# An antibody Fv against a winged helix-turn-helix protein

The target was a winged helix-turn-helix DNA-binding protein from Pseudomonadota.

Target sequence: MHPEEIKAAIRMKDTTPAAIADELNVSRSMVSHVINGKAKSARIARRIVDITGLSMDKLWPTNVKTSKLRRARAAGAVA

Starting Fv: VH: QVQLQESGPGLVKPSQTLSLTCSFSGFSNTEYFPAWGWIRQPSGKGLEWLAYIYDDGDTYYNPSLKSRLTISKDTSKNQVSLKITSVTAADTAVYFCARWIKLQFRYWGQGTLVTVSS VL: DIQMTQSTSSLSASVGDRVTITCRASQRISKNLAWYQQKPGKAVKLLIYYASSLQSGVPSRFSGSGSGTDYTLTISSLQQEDFATYFCQQSRNIQVTFGQGTKLEIK

The predicted pose of the binder on its target:
Amino acid sequence: MHPEEIKAAIRMKDTTPAAIADELNVSRSMVSHVINGKAKSARIARRIVDITGLSMDKLWPTNVKTSKLRRARAAGAVA
Amino acid sequence: QVQLQESGPGLVKPSQTLSLTCSFSGFSNTEYFPAWGWIRQPSGKGLEWLAYIYDDGDTYYNPSLKSRLTISKDTSKNQVSLKITSVTAADTAVYFCARWIKLQFRYWGQGTLVTVSS
Amino acid sequence: DIQMTQSTSSLSASVGDRVTITCRASQRISKNLAWYQQKPGKAVKLLIYYASSLQSGVPSRFSGSGSGTDYTLTISSLQQEDFATYFCQQSRNIQVTFGQGTKLEIK
């Protein structure tokens, strides 16, 4: 998703990137960087997934669908 | 078959540390970030969330109890544990473990009663 | 934190009745609400998530609705096995809170 669409999805859930930063005790710039795809943080990404109800693949897709599918399997696979 | 089972001491004296263990099986990972949670219920009262630990080890605690709580997991034993220090009669409750998925506790154990009494 | 209030602690109804249980949040929770059923001696069962989505395996007579601060659980035609205590739960915040519960007695 475009970063502005991610921010809009957050606003539609009656919260803001700044409120997420406060809640997680992380910098607002770090939340912004994660939204823009310029940084990785499992804590921030997980919170955005929980707030928006959108999957990682929807929020931050890769260029190749087979790579995205394999990454999801490797990152969260198999109990 | 998804299964959870709490194990606890039954009776604990005031000021001691209460230790609980949840044994689990039959769970698989998903693309959503799951966690293990502990919830308690005093007799005839409502549910109180205590803590959850995500599969990556990240932890969150109920802030009213945070100084007394420690949640941990042992993936080699398929166990999640909770410790509560300095217990009082107010800590007497049924304690549940549960699987936190997509903002809800989807699977629960049957609970274990812990009584804090002299 | 967000307080959840179930103003009714106990309800009595007959088999076949339509029953509505209410839950109010102290602030807007954006439909981040779940409903649970608790029977004595049984594991707690998830019924409804995201305010209105029916959990797999839950009978269709259960439904949820609401937005903002006001949410309801409805049982369209009460069955004998629906005798239980019902809790709402918000997950708008990391700090999860539950309503006090509503005990449903069938008679």

The site centred on a helix carrying Arg43, Arg46, Arg47, Val49 and Asp50. Around it lay Lys13, Asp14, Glu23, Leu24 and the loop from Gly53 to Met56.

Target residues appear without a prefix. H: and L: mark the binder's heavy and light chains, each numbered sequentially rather than by an antibody scheme. All structures and binding outcomes here came from computation, not experiment.

## The central helix and its flanks

The first candidate put tyrosine in place of H:Lys102, and predicted binding was weaker. This CDR-H3 lysine had made no steady contact, and the ring only grazed Val49 and Asp50. The pose shifted, parting H:Tyr32 from Val49 and L:Ile94 from Arg47, which probably cost more than the ring offered.

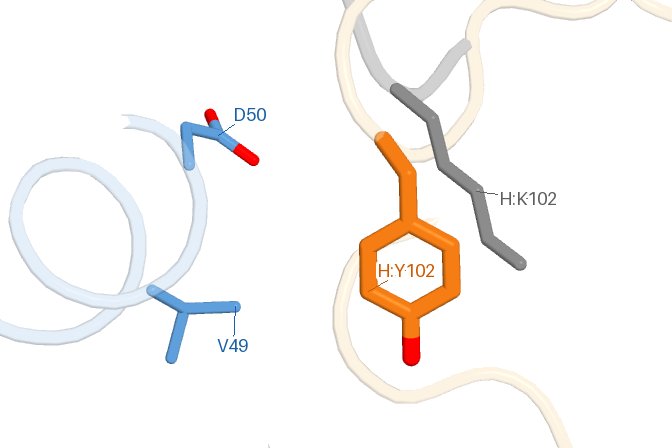
Tyrosine (new, orange) in place of H:Lys102 (old, gray), with target residues Val49 and Asp50 in blue. These views use one predicted model apiece and draw its polar contacts as dashes; the text goes by what most predictions agree on, which may be fewer bonds.

Glutamate in place of H:Tyr54 scored far below the starting design. The CDR-H2 tyrosine had rested against Arg46, and the candidate could not be docked reliably. Although glutamate can pair with arginine, it apparently could not replace the aromatic surface.

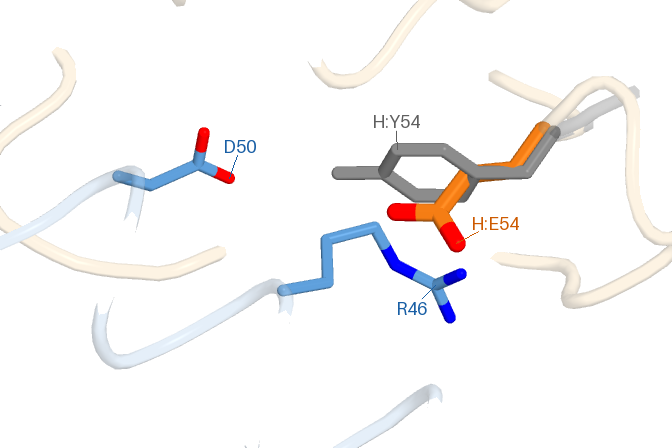
Glutamate in place of H:Tyr54, laid onto the earlier pose beside Arg46 and Asp50.

With leucine in place of L:Ile94, predicted binding was stronger, and this candidate became the incumbent, the best design so far. Both isomers lay against Glu23 and Arg47. The backbone hydrogen bond to Glu23 disappeared, as did the H:Tyr60 bond to Arg43, while H:Phe33 reached Ala45. Moving the side-chain branch may have improved the overall fit.

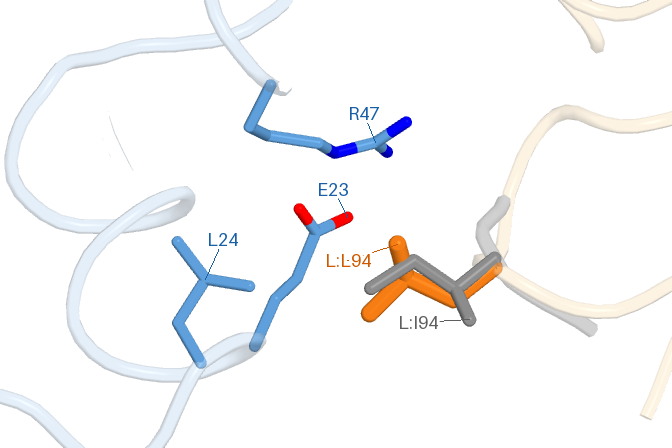
Leucine in place of L:Ile94, with Glu23, Leu24 and Arg47.

Tyrosine in place of H:Lys102, retried on the new incumbent, gave a poorer predicted binder. Lysine had brushed Asp50, whereas tyrosine settled on Val49 in a shifted pose. H:Tyr32 gained a hydrogen bond to Asp57 and L:Leu94 met Leu24, so the contacts did not explain the decline.

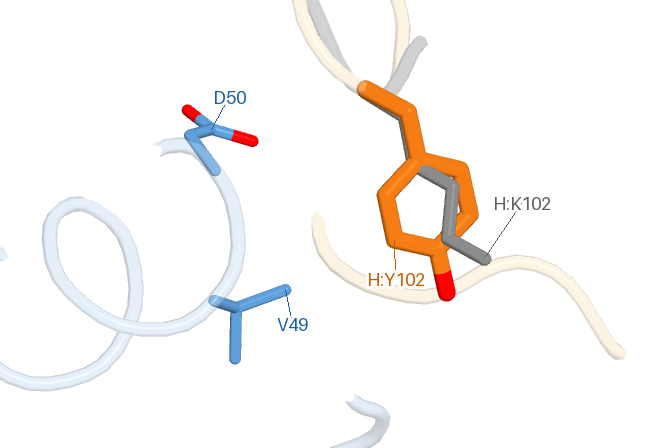
Tyrosine in place of H:Lys102 near Val49 and Asp50, with the old binder laid onto the new pose.

Arginine in place of L:Asn32 scored about level with the incumbent and was not kept. Where asparagine had lacked a steady partner, arginine formed a salt bridge with Glu23 and touched Ile51, but approached the positive Arg47. The pose moved, bringing H:Glu31 to Met56 and Asp57 while breaking the L:Arg28 salt bridge to Asp14 and the L:Ser30 bond to Lys13. Gains and losses plausibly cancelled.

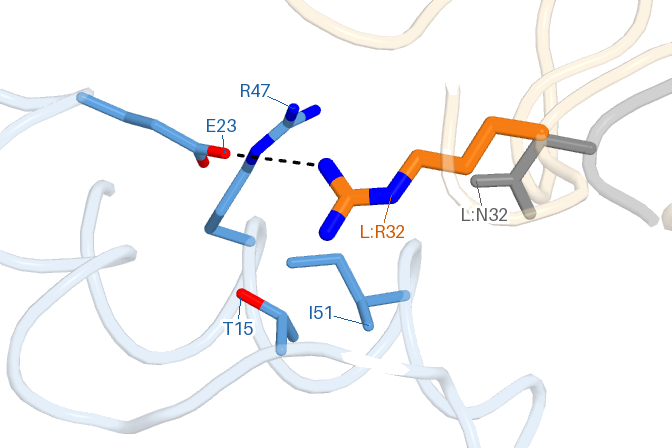
Arginine in place of L:Asn32, with Thr15, Glu23, Arg47 and Ile51.

## The Met56 patch and the arginine face

Glutamine in place of H:Tyr32 left predicted binding about the same, and the incumbent stayed. Packing moved from Val49 and Ser55 to Met56, and L:Tyr50 gained a hydrogen bond to Lys13. An aromatic ring seemed dispensable at this CDR-H1 position.

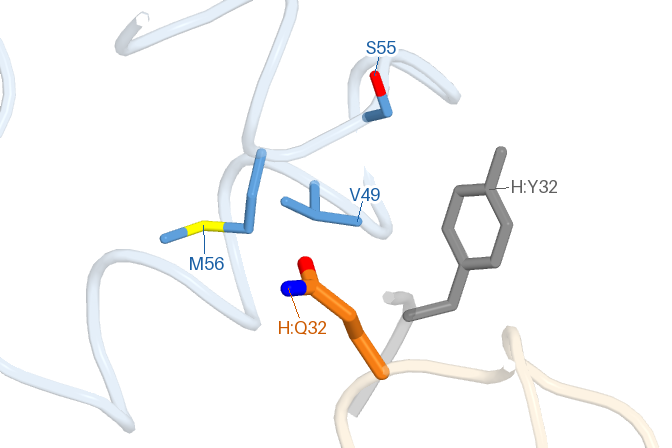
Glutamine in place of H:Tyr32, with Val49, Ser55 and Met56.

The next candidate combined tyrosine in place of H:Phe33, glutamate in place of H:Asp58, lysine in place of L:Arg92 and proline in place of L:Leu94. It scored below the incumbent. Most contacts survived, including the salt bridges to Arg43 and Arg46, but H:Tyr33 lacked the Ala45 contact, and the Lys13 backbone lost its bonds from L:Arg92 and L:Ser30. New CDR-H1 contacts with Leu54 and Met56 apparently did not compensate, though no single edit could be blamed.

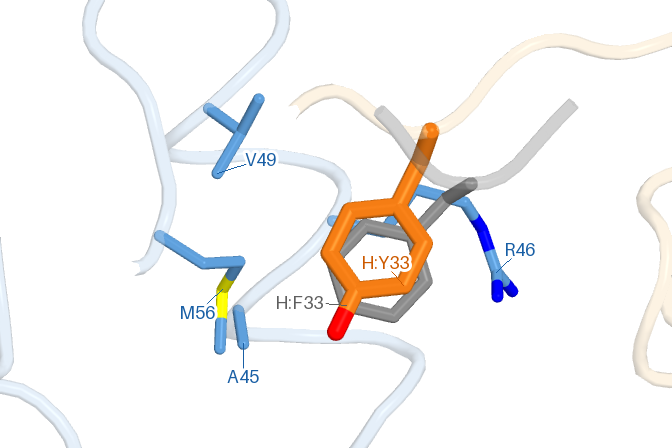
Tyrosine in place of H:Phe33, with Ala45, Arg46, Val49 and Met56.

Predicted binding was far weaker with tryptophan in place of H:Tyr60. Tyrosine had only skimmed Leu24 and Arg43. The larger ring pressed on Arg43 and L:Tyr50 met Lys13, but H:Phe33 left Ala45 and L:Ser30 lost its hydrogen bonds to Lys13 and Asp14. Extra bulk here may have unsettled distant parts of the interface.

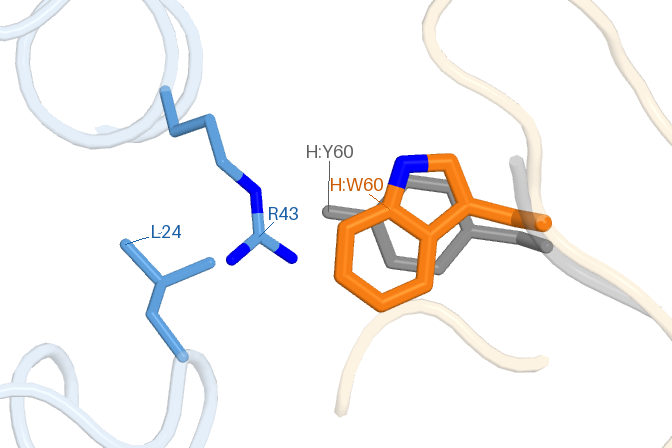
Tryptophan in place of H:Tyr60, with Leu24 and Arg43.

On its own, glutamate in place of H:Asp58 made a poorer predicted binder. Either acid formed salt bridges with Arg43 and Arg46, but the pose shifted with glutamate. Its additional methylene perhaps forced a less favorable placement to preserve the same pairing.

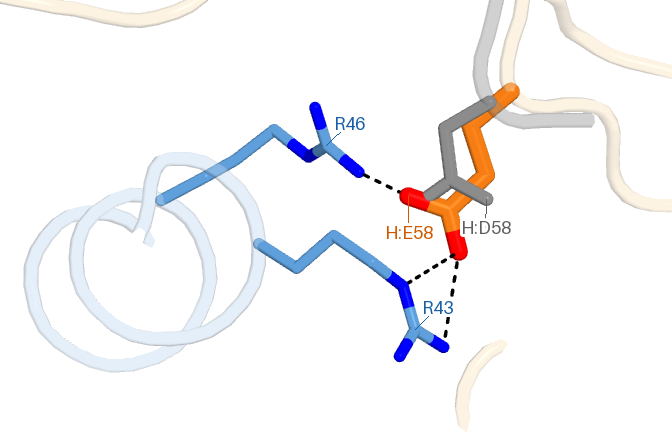
Glutamate in place of H:Asp58, with Arg43 and Arg46.

Proline in place of H:Thr30, serine in place of H:Tyr32, tyrosine in place of H:Phe33 and glycine in place of L:Leu94 together scored far below the incumbent. No trustworthy pose emerged. H:Thr30 had lacked steady contacts, but the others had covered the Val49 patch, Glu23 and Arg47. Lost packing and altered loop flexibility were both possible causes.

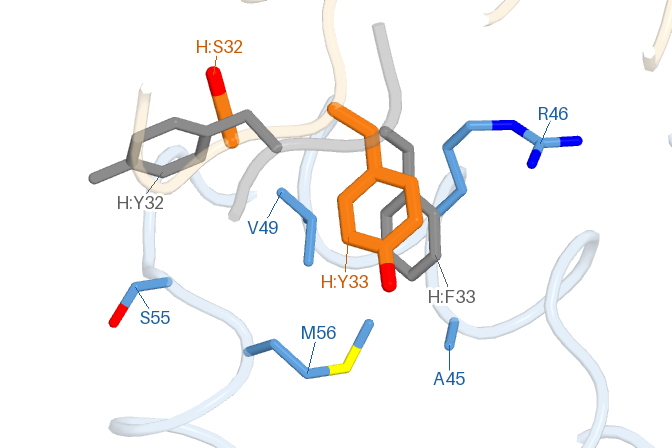
Tyrosine in place of H:Phe33 and serine in place of H:Tyr32, with Ala45, Arg46, Val49, Ser55 and Met56.

## Around Asp50 and the light-chain edge

Another candidate carried proline in place of H:Tyr32, glycine in place of H:Ile101, tyrosine in place of H:Lys102 and arginine in place of L:Asn32. It was a better predicted binder, and all four edits passed into the incumbent.

Where lysine had merely brushed Asp50, H:Tyr102 bonded to it through its own backbone and lay against Val49 and Gly53. H:Gly101 came just within reach of Asp50, H:Pro32 met Met56 rather than Val49 and Ser55, and H:Phe33 added Ala42. L:Arg32 took over hydrogen bonding to the Lys13 backbone from L:Ser30 and L:Arg92, while the L:Arg28 salt bridge was lost. Since H:Tyr102 alone had twice weakened predicted binding, context seemed to matter. The neighboring glycine or the smaller proline may have made room for it, but neither was tested separately.

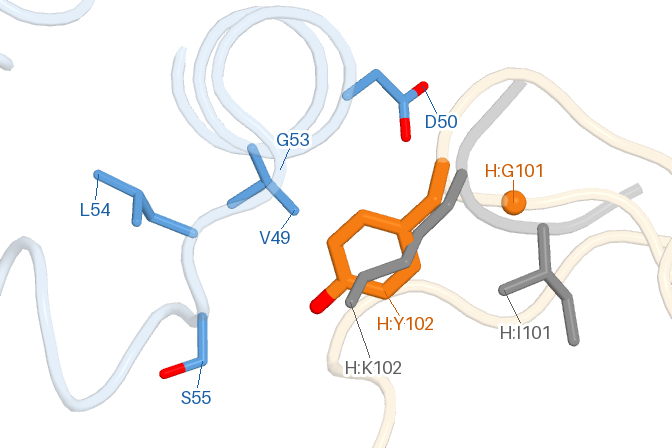
Tyrosine in place of H:Lys102 and glycine in place of H:Ile101, with Val49, Asp50, Gly53, Leu54 and Ser55.

With tyrosine in place of H:Asp58, phenylalanine in place of H:Leu103, aspartate in place of L:Tyr50 and histidine in place of L:Leu94, predicted binding was far weaker. The pose was too uncertain to read. The edits removed an acid paired with Arg43 and Arg46, replaced leucines resting on Asp50 and around Leu24, and put negative charge where L:Tyr50 had bonded to the backbone of Asp50 and Gly53. Any of these could have contributed.

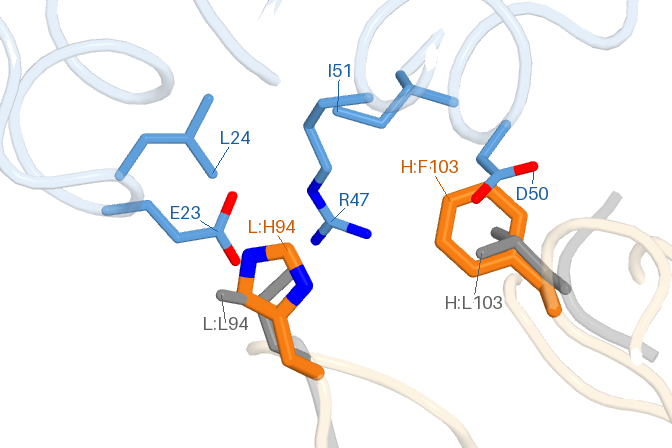
Histidine in place of L:Leu94 and phenylalanine in place of H:Leu103, laid onto the earlier pose beside Glu23, Leu24, Arg47, Asp50 and Ile51.

Threonine in place of L:Asn93 made no clear difference to predicted binding and was not retained. Both small polar residues only grazed Glu23 and Arg47, consistent with a peripheral role.

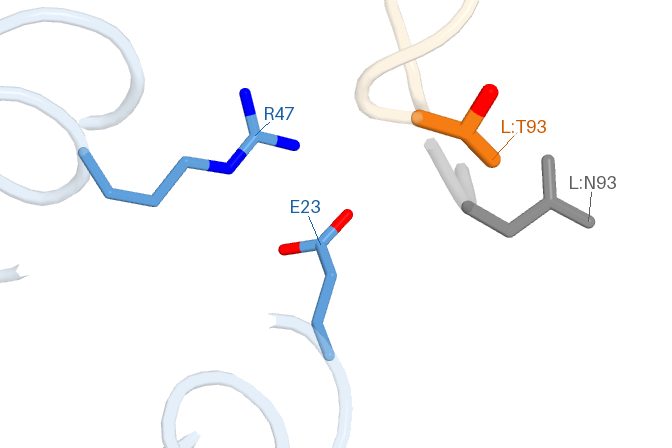
Threonine in place of L:Asn93, with Glu23 and Arg47.

Serine in place of L:Arg32 scored on a par with the incumbent, which kept its arginine. Serine gave up the bond to the Lys13 backbone but removed a like charge near Arg47. L:Ser30 resumed that bond and L:Arg28 regained Asp14, while H:Tyr102 left Gly53. Neighbors seemed able to cover for the arginine, making it an unlikely main source of the earlier gain.

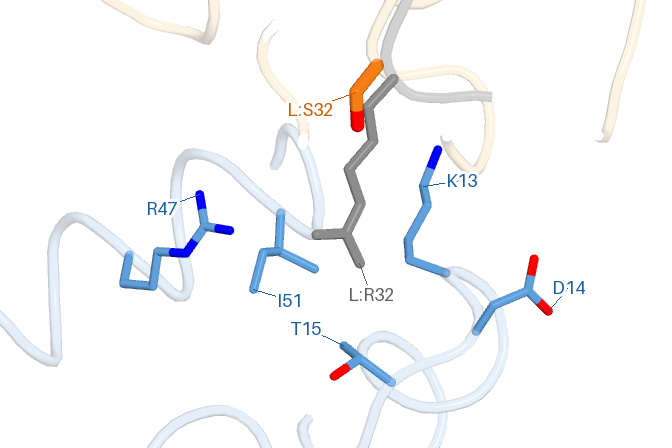
Serine in place of L:Arg32, with Lys13, Asp14, Thr15, Arg47 and Ile51.

## The heavy-chain loops along the helix

Tryptophan in place of H:Tyr54 produced a far poorer predicted binder. Tyrosine had lain against Arg46 and, in this incumbent, hydrogen-bonded to Asp50; tryptophan yielded no dependable pose. Together with the glutamate result, this suggested that tyrosine's size and shape, and perhaps its hydroxyl, mattered beyond aromaticity alone.

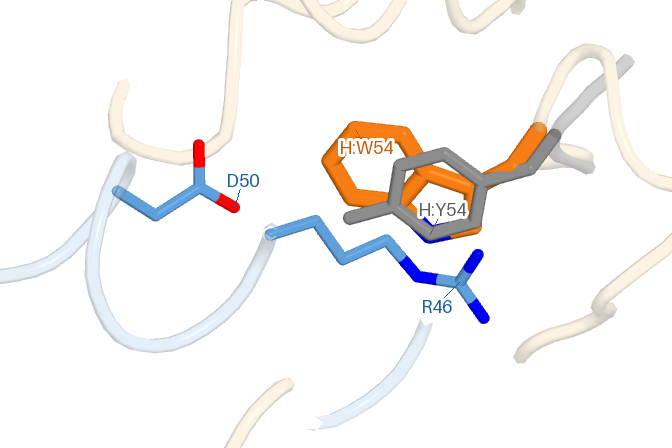
Tryptophan in place of H:Tyr54, laid onto the earlier pose beside Arg46 and Asp50.

A candidate with lysine in place of H:Pro32, asparagine in place of H:Tyr54, glutamine in place of H:Asp58 and threonine in place of H:Tyr102 scored far below the incumbent. It could not be placed with confidence. It lacked the proline on Met56, the rings on Arg46 and Val49, and the charge bridging Arg43 and Arg46, losses whose effects could not be separated.

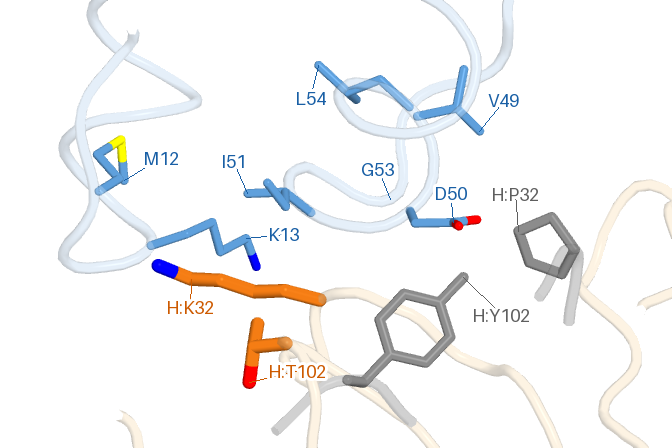
Threonine in place of H:Tyr102 and lysine in place of H:Pro32, with target residues including Lys13, Val49, Asp50 and Gly53.

Arginine in place of H:Gln104 scored above the incumbent and was kept. Neither residue touched the target steadily, so contacts left the gain unexplained. An effect on CDR-H3 shape or longer-range electrostatics was possible.

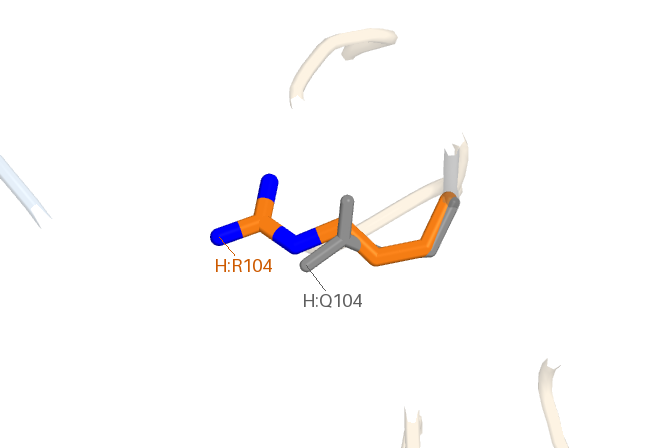
Arginine in place of H:Gln104, with no target residue near enough to draw.

## What the target favored

That last candidate was the best overall, with far stronger predicted binding than the start. It carried H:Pro32, H:Gly101, H:Tyr102, H:Arg104, L:Arg32 and L:Leu94.

Final Fv: VH: QVQLQESGPGLVKPSQTLSLTCSFSGFSNTEPFPAWGWIRQPSGKGLEWLAYIYDDGDTYYNPSLKSRLTISKDTSKNQVSLKITSVTAADTAVYFCARWGYLRFRYWGQGTLVTVSS VL: DIQMTQSTSSLSASVGDRVTITCRASQRISKRLAWYQQKPGKAVKLLIYYASSLQSGVPSRFSGSGSGTDYTLTISSLQQEDFATYFCQQSRNLQVTFGQGTKLEIK

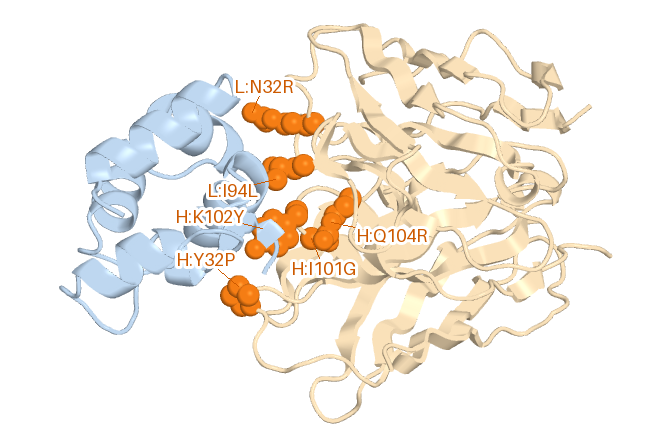
The final complex, with the target pale blue, the binder pale orange and side chains changed from the start as orange spheres.

The predictions favored a binder that met the central helix with acids and fitted rings: aspartates at H:56 and H:58 for Arg46, the latter also pairing with Arg43, tyrosine at H:54 against Arg46, and phenylalanine at H:33 across Ala42, Ala45, Val49 and Met56. Leucine at L:94 suited Glu23, Leu24 and Arg47, while H:Leu103 and L:Tyr50 flanked Asp50. Tyrosine at H:102 was favored only with its companion edits, and arginine at H:104 was favored without steady contact. H:32, L:32 and L:93 tolerated some variation.

The predictions argued against glutamate or tryptophan at H:54, a longer acid at H:58, tryptophan at H:60, and replacing several well-seated residues at once. On the arginine face, they favored preserving side-chain size as well as chemistry.